Mutating a minibinder against a HicB family protein

The target was a HicB family protein from Alphaproteobacteria.

Target sequence: MTTSLEYMGCTGSVEFSAEDGVFHGRLLAIRDLVTYEADDRHGLTAAFREAVDDYLALVGEDTQRPHDGATSNDAADTS

Starting minibinder sequence: KRLRIRAAVRDFAKDVNRAVHKAIKSRSSSIDEVQKELLKKIRQFKNFIENLDLDDNDEDSKKRKAKALSLIDELMEVVNDKLNEAKSQ

Predicted starting complex, target first:
């Protein structure tokens, strides 16, 4: 039984709000308040992953240089 | 369609998180000023949520507002925690 979501090394909570009629959660074990919500459980997973992507991009800016040192394999490479 | 207070808080928190990150990255002597301005904006946003025209006799509406206000209070704690730490380093 899953009460949390995991993606890219981040963990997020899963809750349902009857008064809002949505699933929602927040990223755990981080210093920022990052939340996400969706109308159904499938949508919650997508919203969670988007929140993780946004958060990792935000904190990655601390160390980024102008030369675009991203680790994605789609940076001009034909894998 | 229900009022999406939770989404508004989520988006506001994203903006605040970005501003905190920028202030810390800059390592400027203006962190105190940024912190004051962010807390002012957060208090303004909290007041906006408190004054939303919801039926105060409706238990679900009260719960939605209360949860949103609690998240905003948590956001203030995050801002203070991170910027106070940054000022002490």

All structures and binding effects here were computed rather than measured, so they may be mistaken.

The first variant changed the binder's D to V at position 60 and K to E at position 63, which, per the model, probably lowered affinity. Both positions, in helix 3, lay against the target's E19 before and after. The new glutamate put a negative charge beside E19, a plausible source of repulsion, although the mutations were not tested separately. The starting design remained the template, the sequence on which the next variant was built.

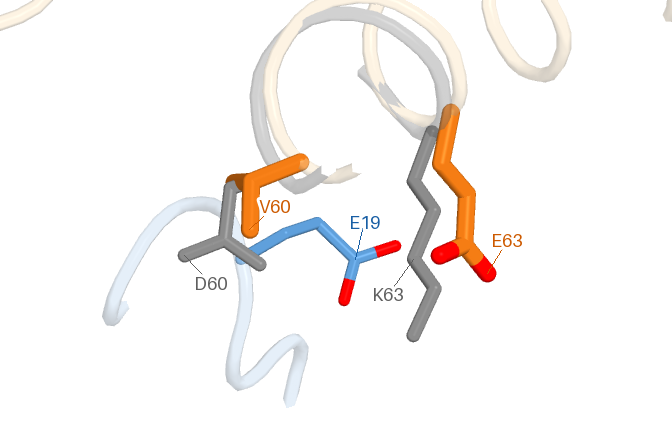
Binder mutations D to V at position 60 and K to E at position 63 near target E19, with old side chains gray, new ones orange and target residues blue. These views use one predicted model apiece and draw its polar contacts as dashes; only those that persist from model to model count as bonds in the text.

With A to E at position 7 and E to R at position 85, the binder was expected to bind less avidly than the template. In helix 1, an alanine that had grazed the target's E37 became an acid beside an acid. In helix 3, a salt bridge to the target's R31 gave way to neighboring arginines. Either pairing of like charges could have caused the loss, and neither mutation was kept.

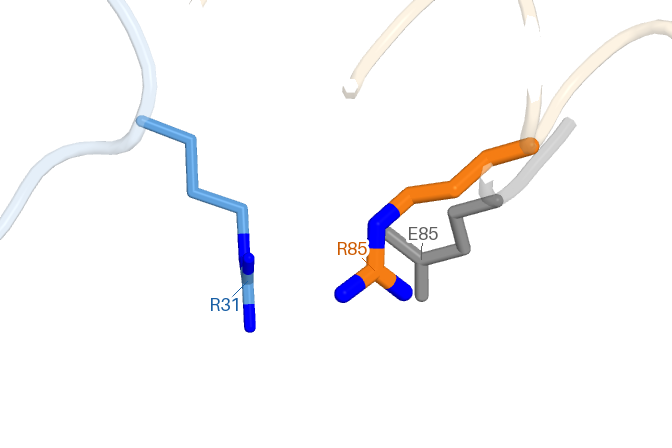
E to R at binder position 85, with target R31.

In the variant with K to R at position 25, the predicted interaction was strengthened. This helix 1 lysine had hardly reached the target's E61 and D62, whereas arginine rested against them and formed salt bridges. Its longer reach and broad, charged tip probably suited these adjacent acids. This variant became the template.

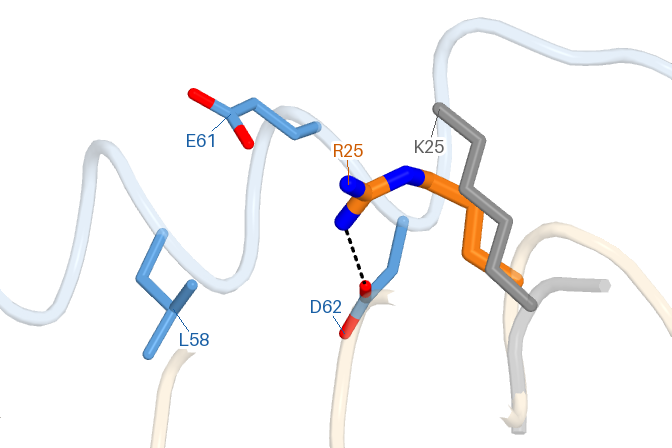
K to R at binder position 25, with target L58, E61 and D62.

After E to D at position 85, computed affinity roughly matched the template's. The shorter acid retained the salt bridge to the target's R31, while binder R25 lost its close fit against target D62 at no evident cost. As with every tie, the template stayed unchanged.

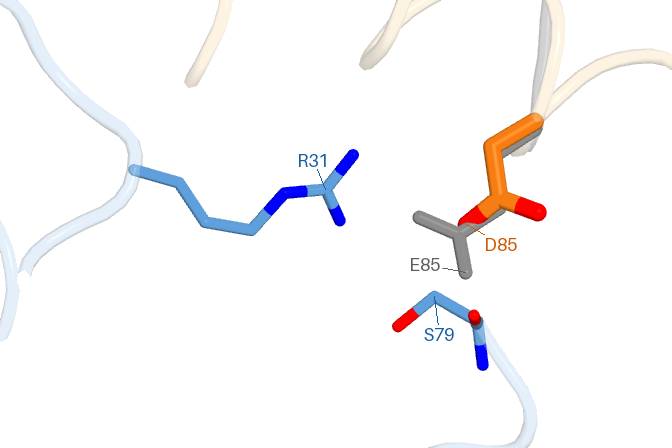
E to D at binder position 85, with target R31 and S79 and the old binder overlaid on the new pose.

Introduced into the template, E to M at position 74 produced essentially no net change in predicted binding. The helix 3 glutamate had formed a salt bridge with the target's R26, and methionine lay against that arginine instead. Nonpolar contact may have compensated for the lost charge pair.

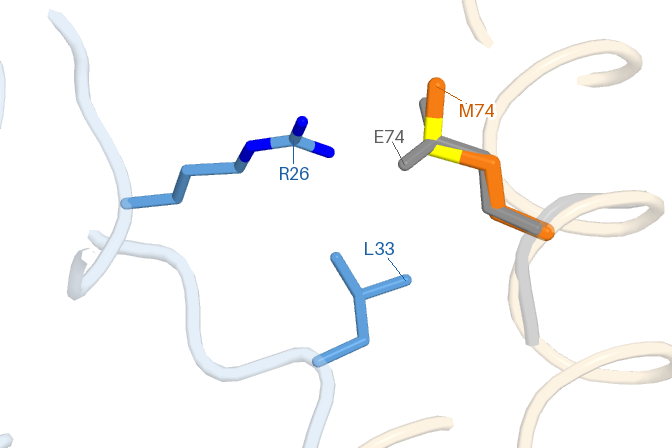
E to M at binder position 74, with target R26 and L33.

The modelled outcome of L to I at position 54 was little or no change in engagement. Neither side chain made lasting contact with the target from this loop, consistent with a conservative swap outside the interface.

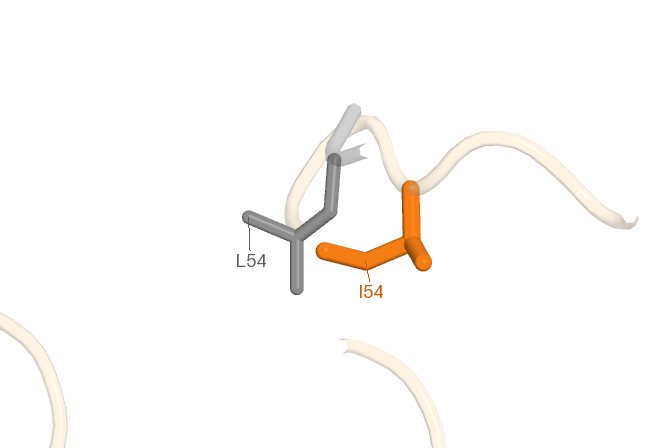
L to I at binder position 54, with no target residue near enough to draw.

Per the model, R to V at position 27 probably lowered affinity, and the mutation was dropped. This loop position had no stable target contact before or after, so the contacts did not explain the result.

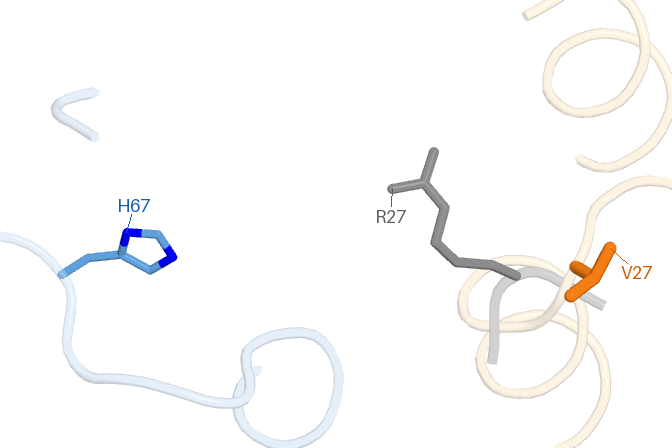
R to V at binder position 27, with target H67.

The binder with R to H at position 10 and R to A at position 25 was expected to bind far less avidly than the template. In helix 1, R10 had lain across the target's strand residues T35 and E37, forming a salt bridge with the latter. Histidine hydrogen-bonded to T35 but gave up E37. Alanine at 25 still touched the target's D62 but could form no salt bridge there or with E61. Binder R6 also lost its hydrogen bond to target H24, and binder L71 its contact with target L33. Removing positive charge from separate acidic sites likely drove the large loss, and both arginines stayed.

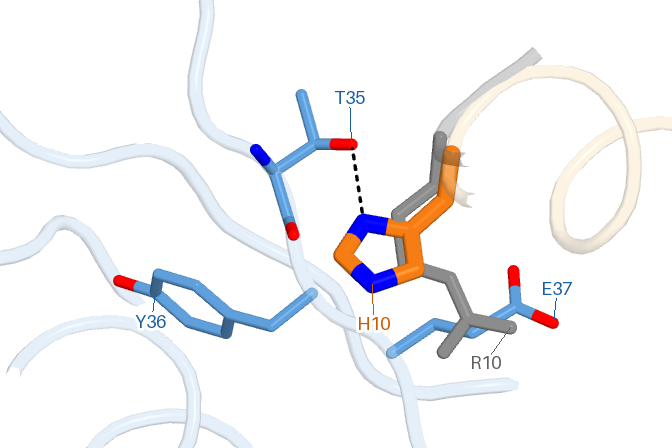
R to H at binder position 10, with target T35, Y36 and E37.

In the variant with R to E at position 25, the modelled interaction was weakened. Salt bridges to the target's E61 and D62 were replaced by a like charge near E61, and binder H21 lost its hydrogen bond to D62. This isolated reversal supported a preference for positive charge here, and R25 was retained.

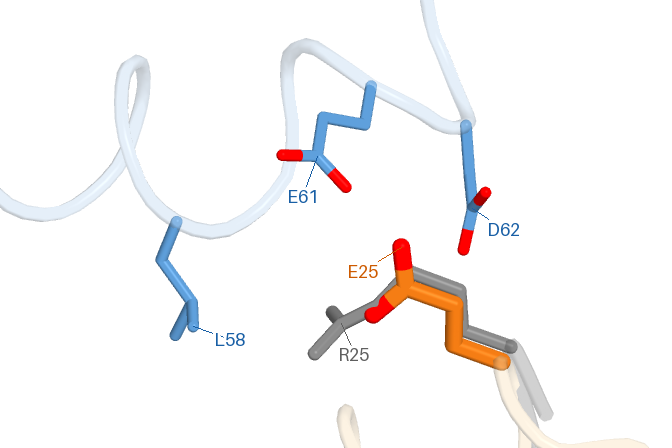
R to E at binder position 25, with target L58, E61 and D62.

The next variant combined R to H at position 10 with D to Y at position 60; predicted affinity decreased, and it was set aside. Histidine again traded the salt bridge with target E37 for hydrogen bonding to T35, while tyrosine preserved contact with target E19. Hydrogen bonds from binder R6 to target H24 and from binder R64 to the backbone of E19 disappeared. The repeated loss with H10 suggested that arginine mattered, though position 10 was never changed alone.

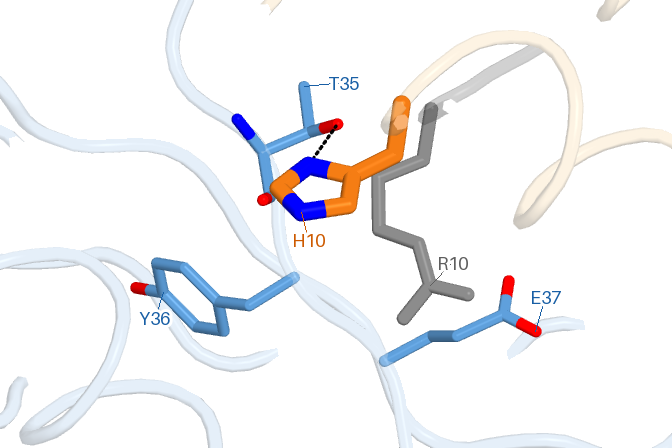
R to H at binder position 10, shown beside target T35, Y36 and E37.

Introduced together, R to K at position 25 and E to S at position 85 produced a loss in predicted binding and were not kept. Lysine formed a salt bridge with the target's E61 but not D62, and serine scarcely reached the target's R31. Binder H21 gained a hydrogen bond to the backbone of target L58 but lost its hold on D32 and D62. The result fitted the earlier advantage of arginine over lysine, although serine may have contributed.

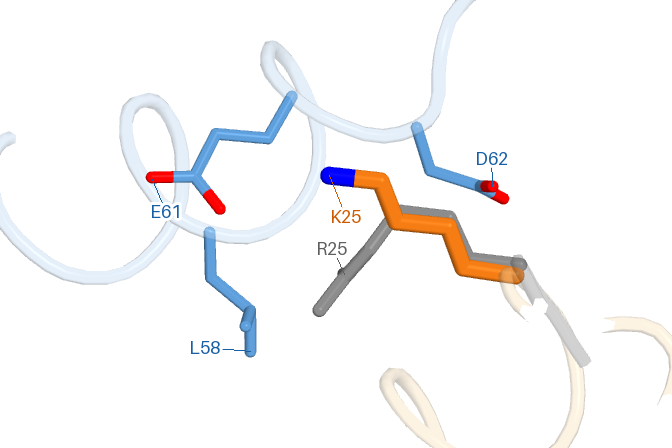
R to K at binder position 25, with target L58, E61 and D62.

The computed outcome of L to I at position 54 with K to S at position 67 was no appreciable change. Position 54 again stayed clear of the target. In helix 3, serine gave up the lysine's salt bridge and close contact with target E19, suggesting that this pairing was dispensable. Exposed salt bridges often add little, because water stabilizes the separated charges well.

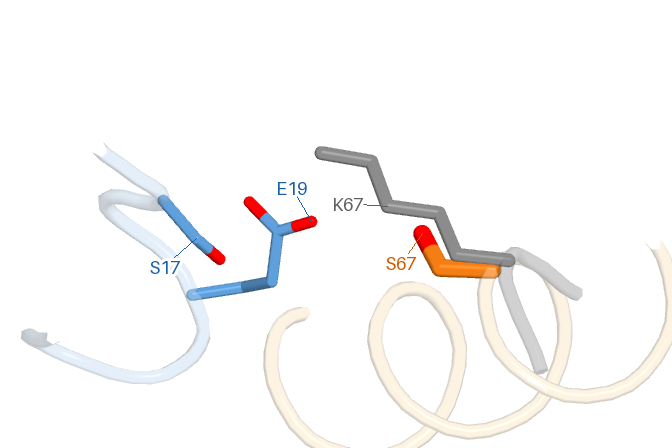
K to S at binder position 67, with target S17 and E19.

Per the model, L to E at position 71 with E to D at position 74 probably lowered affinity, so the template stood. Both new helix 3 acids formed salt bridges with the target's R26, but the leucine's contact with target L33 was gone. Placing a charge near that nonpolar residue, or crowding acids together, may have outweighed the added pairing.

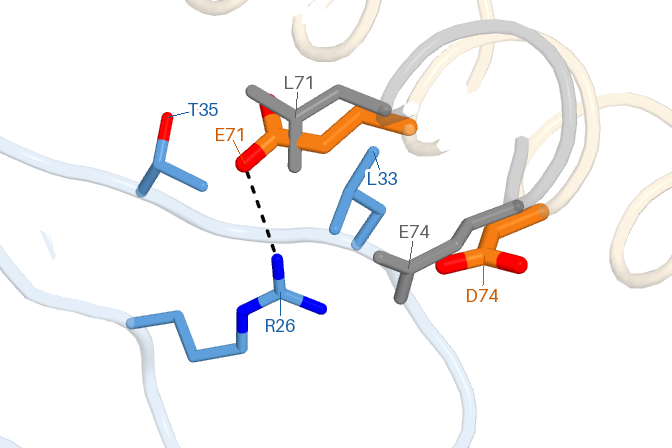
L to E at binder position 71 and E to D at position 74, with target R26, L33 and T35.

The binder with E to L at position 85 was expected to bind about as avidly as the template. Leucine abandoned the salt bridge to the target's R31 and found no steady replacement. That bridge therefore seemed optional, which pointed toward lysine 25 as the likelier cause of the loss in the variant carrying serine 85.

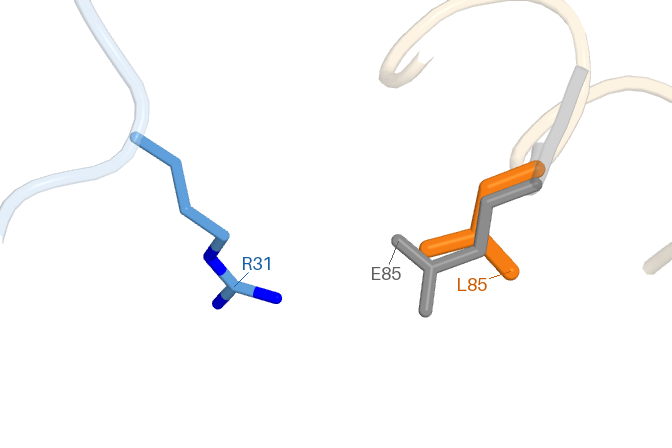
E to L at binder position 85, with target R31.

In the variant with L to A at position 71, the predicted interaction was largely preserved. Alanine only brushed the target's L33, while binder R6 gained a hydrogen bond to target S17 and binder R64 lost its packing against target E19. Since the leucine could be trimmed, the earlier loss at positions 71 and 74 more likely came from the acids introduced there.

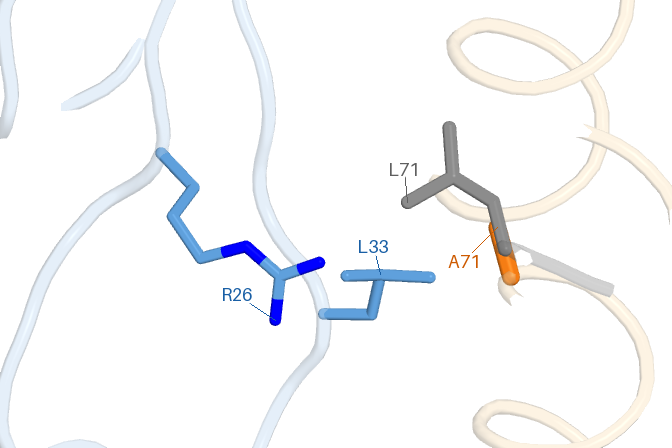
L to A at binder position 71, with target R26 and L33.

With D to A at position 81, computed affinity stayed about level with the template's. This helix 3 aspartate had formed a salt bridge with the target's R31, which alanine hardly contacted. Binder E85 remained available to R31 and may have cushioned the change.

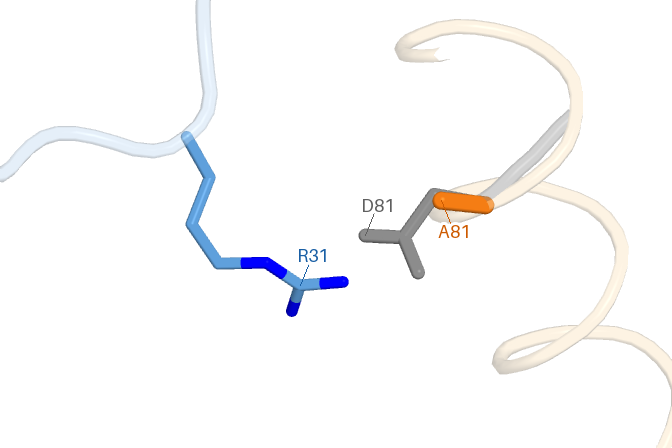
D to A at binder position 81, with target R31.

Introduced into the template, R to M at position 6 and R to Q at position 10 produced a large loss in predicted binding. From helix 1, R6 had formed a salt bridge with the target's D20, hydrogen-bonded to H24 and lain against H24 and E37. Methionine kept only a glancing contact with E37. Glutamine at 10 engaged target T35 and its backbone but lost E37. Neutral side chains seemed poor substitutes on this acidic surface, and the variant was discarded.

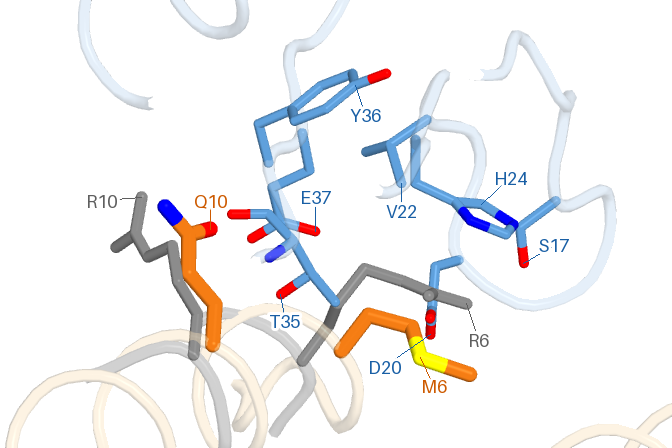
R to M at binder position 6 and R to Q at position 10, with target residues including D20, H24, T35 and E37.

The modelled outcome of R to Q at position 6 with E to R at position 74 was a large loss of engagement. Glutamine offered only a hydrogen bond to the target's D20, giving up H24 and E37. Arginine at 74 turned a salt bridge with target R26 into a meeting of like charges, and binder K63 lost contact with target E19. Both mutations could have contributed, and neither was carried forward.

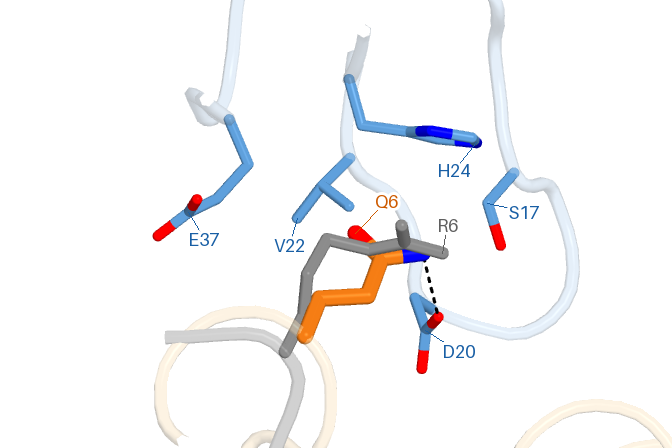
R to Q at binder position 6, with target S17, D20, V22, H24 and E37.

Per the model, A to P at position 7 with A to I at position 8 probably boosted affinity, and both were kept. Proline settled against the target's E37, which alanine had only skimmed, while position 8 made no lasting target contact in either form. Proline is often tolerated near the start of a helix and may have steadied this part of helix 1, while isoleucine may have improved packing within the binder. Neither was tested alone.

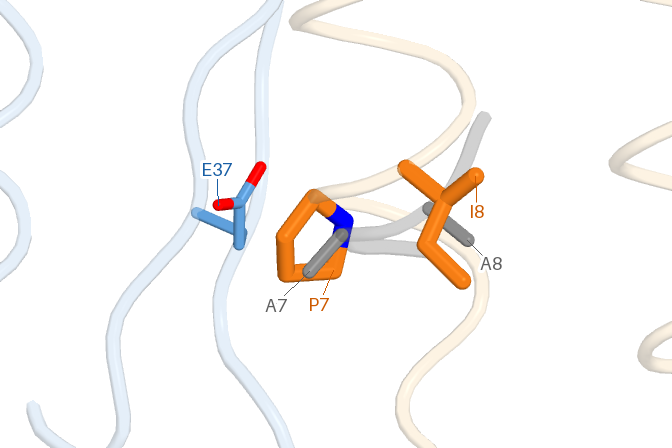
A to P at binder position 7 and A to I at position 8, with target E37.

That variant, carrying P7, I8 and R25, was the best overall. It was predicted to bind far better than the starting design, and its interface was modelled with confidence.

Final minibinder sequence: KRLRIRPIVRDFAKDVNRAVHKAIRSRSSSIDEVQKELLKKIRQFKNFIENLDLDDNDEDSKKRKAKALSLIDELMEVVNDKLNEAKSQ

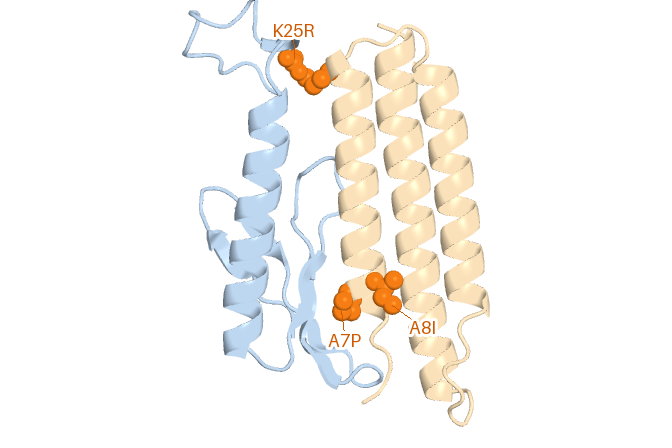
The final complex, with the target pale blue, the binder pale orange and side chains that differ from the start as orange spheres.

The predictions favored a binder whose helix 1 presented arginines to the target's acidic patches: R6 to D20 and nearby H24, R10 to E37, and R25 toward E61 and D62. The evidence was most direct at position 25, although the final model showed that arginine only resting against D62. Positions 6 and 10 were changed only in double mutants, all of which lost ground. Proline at 7 and isoleucine at 8 were favored as a pair. Binder K14, N17 and H21 also contacted the target but were never varied.

Helix 3 was more forgiving in the predictions, tolerating the separate loss of salt bridges at binder positions 67, 74, 81 and 85, and alanine at 71. The changes to avoid were removing the arginines at 6, 10 or 25, putting valine at loop position 27, and combining glutamate at 71 with aspartate at 74. Every variant that set an acid against the target's E19, E37 or E61, or an arginine against its R26 or R31, was also predicted to bind more weakly.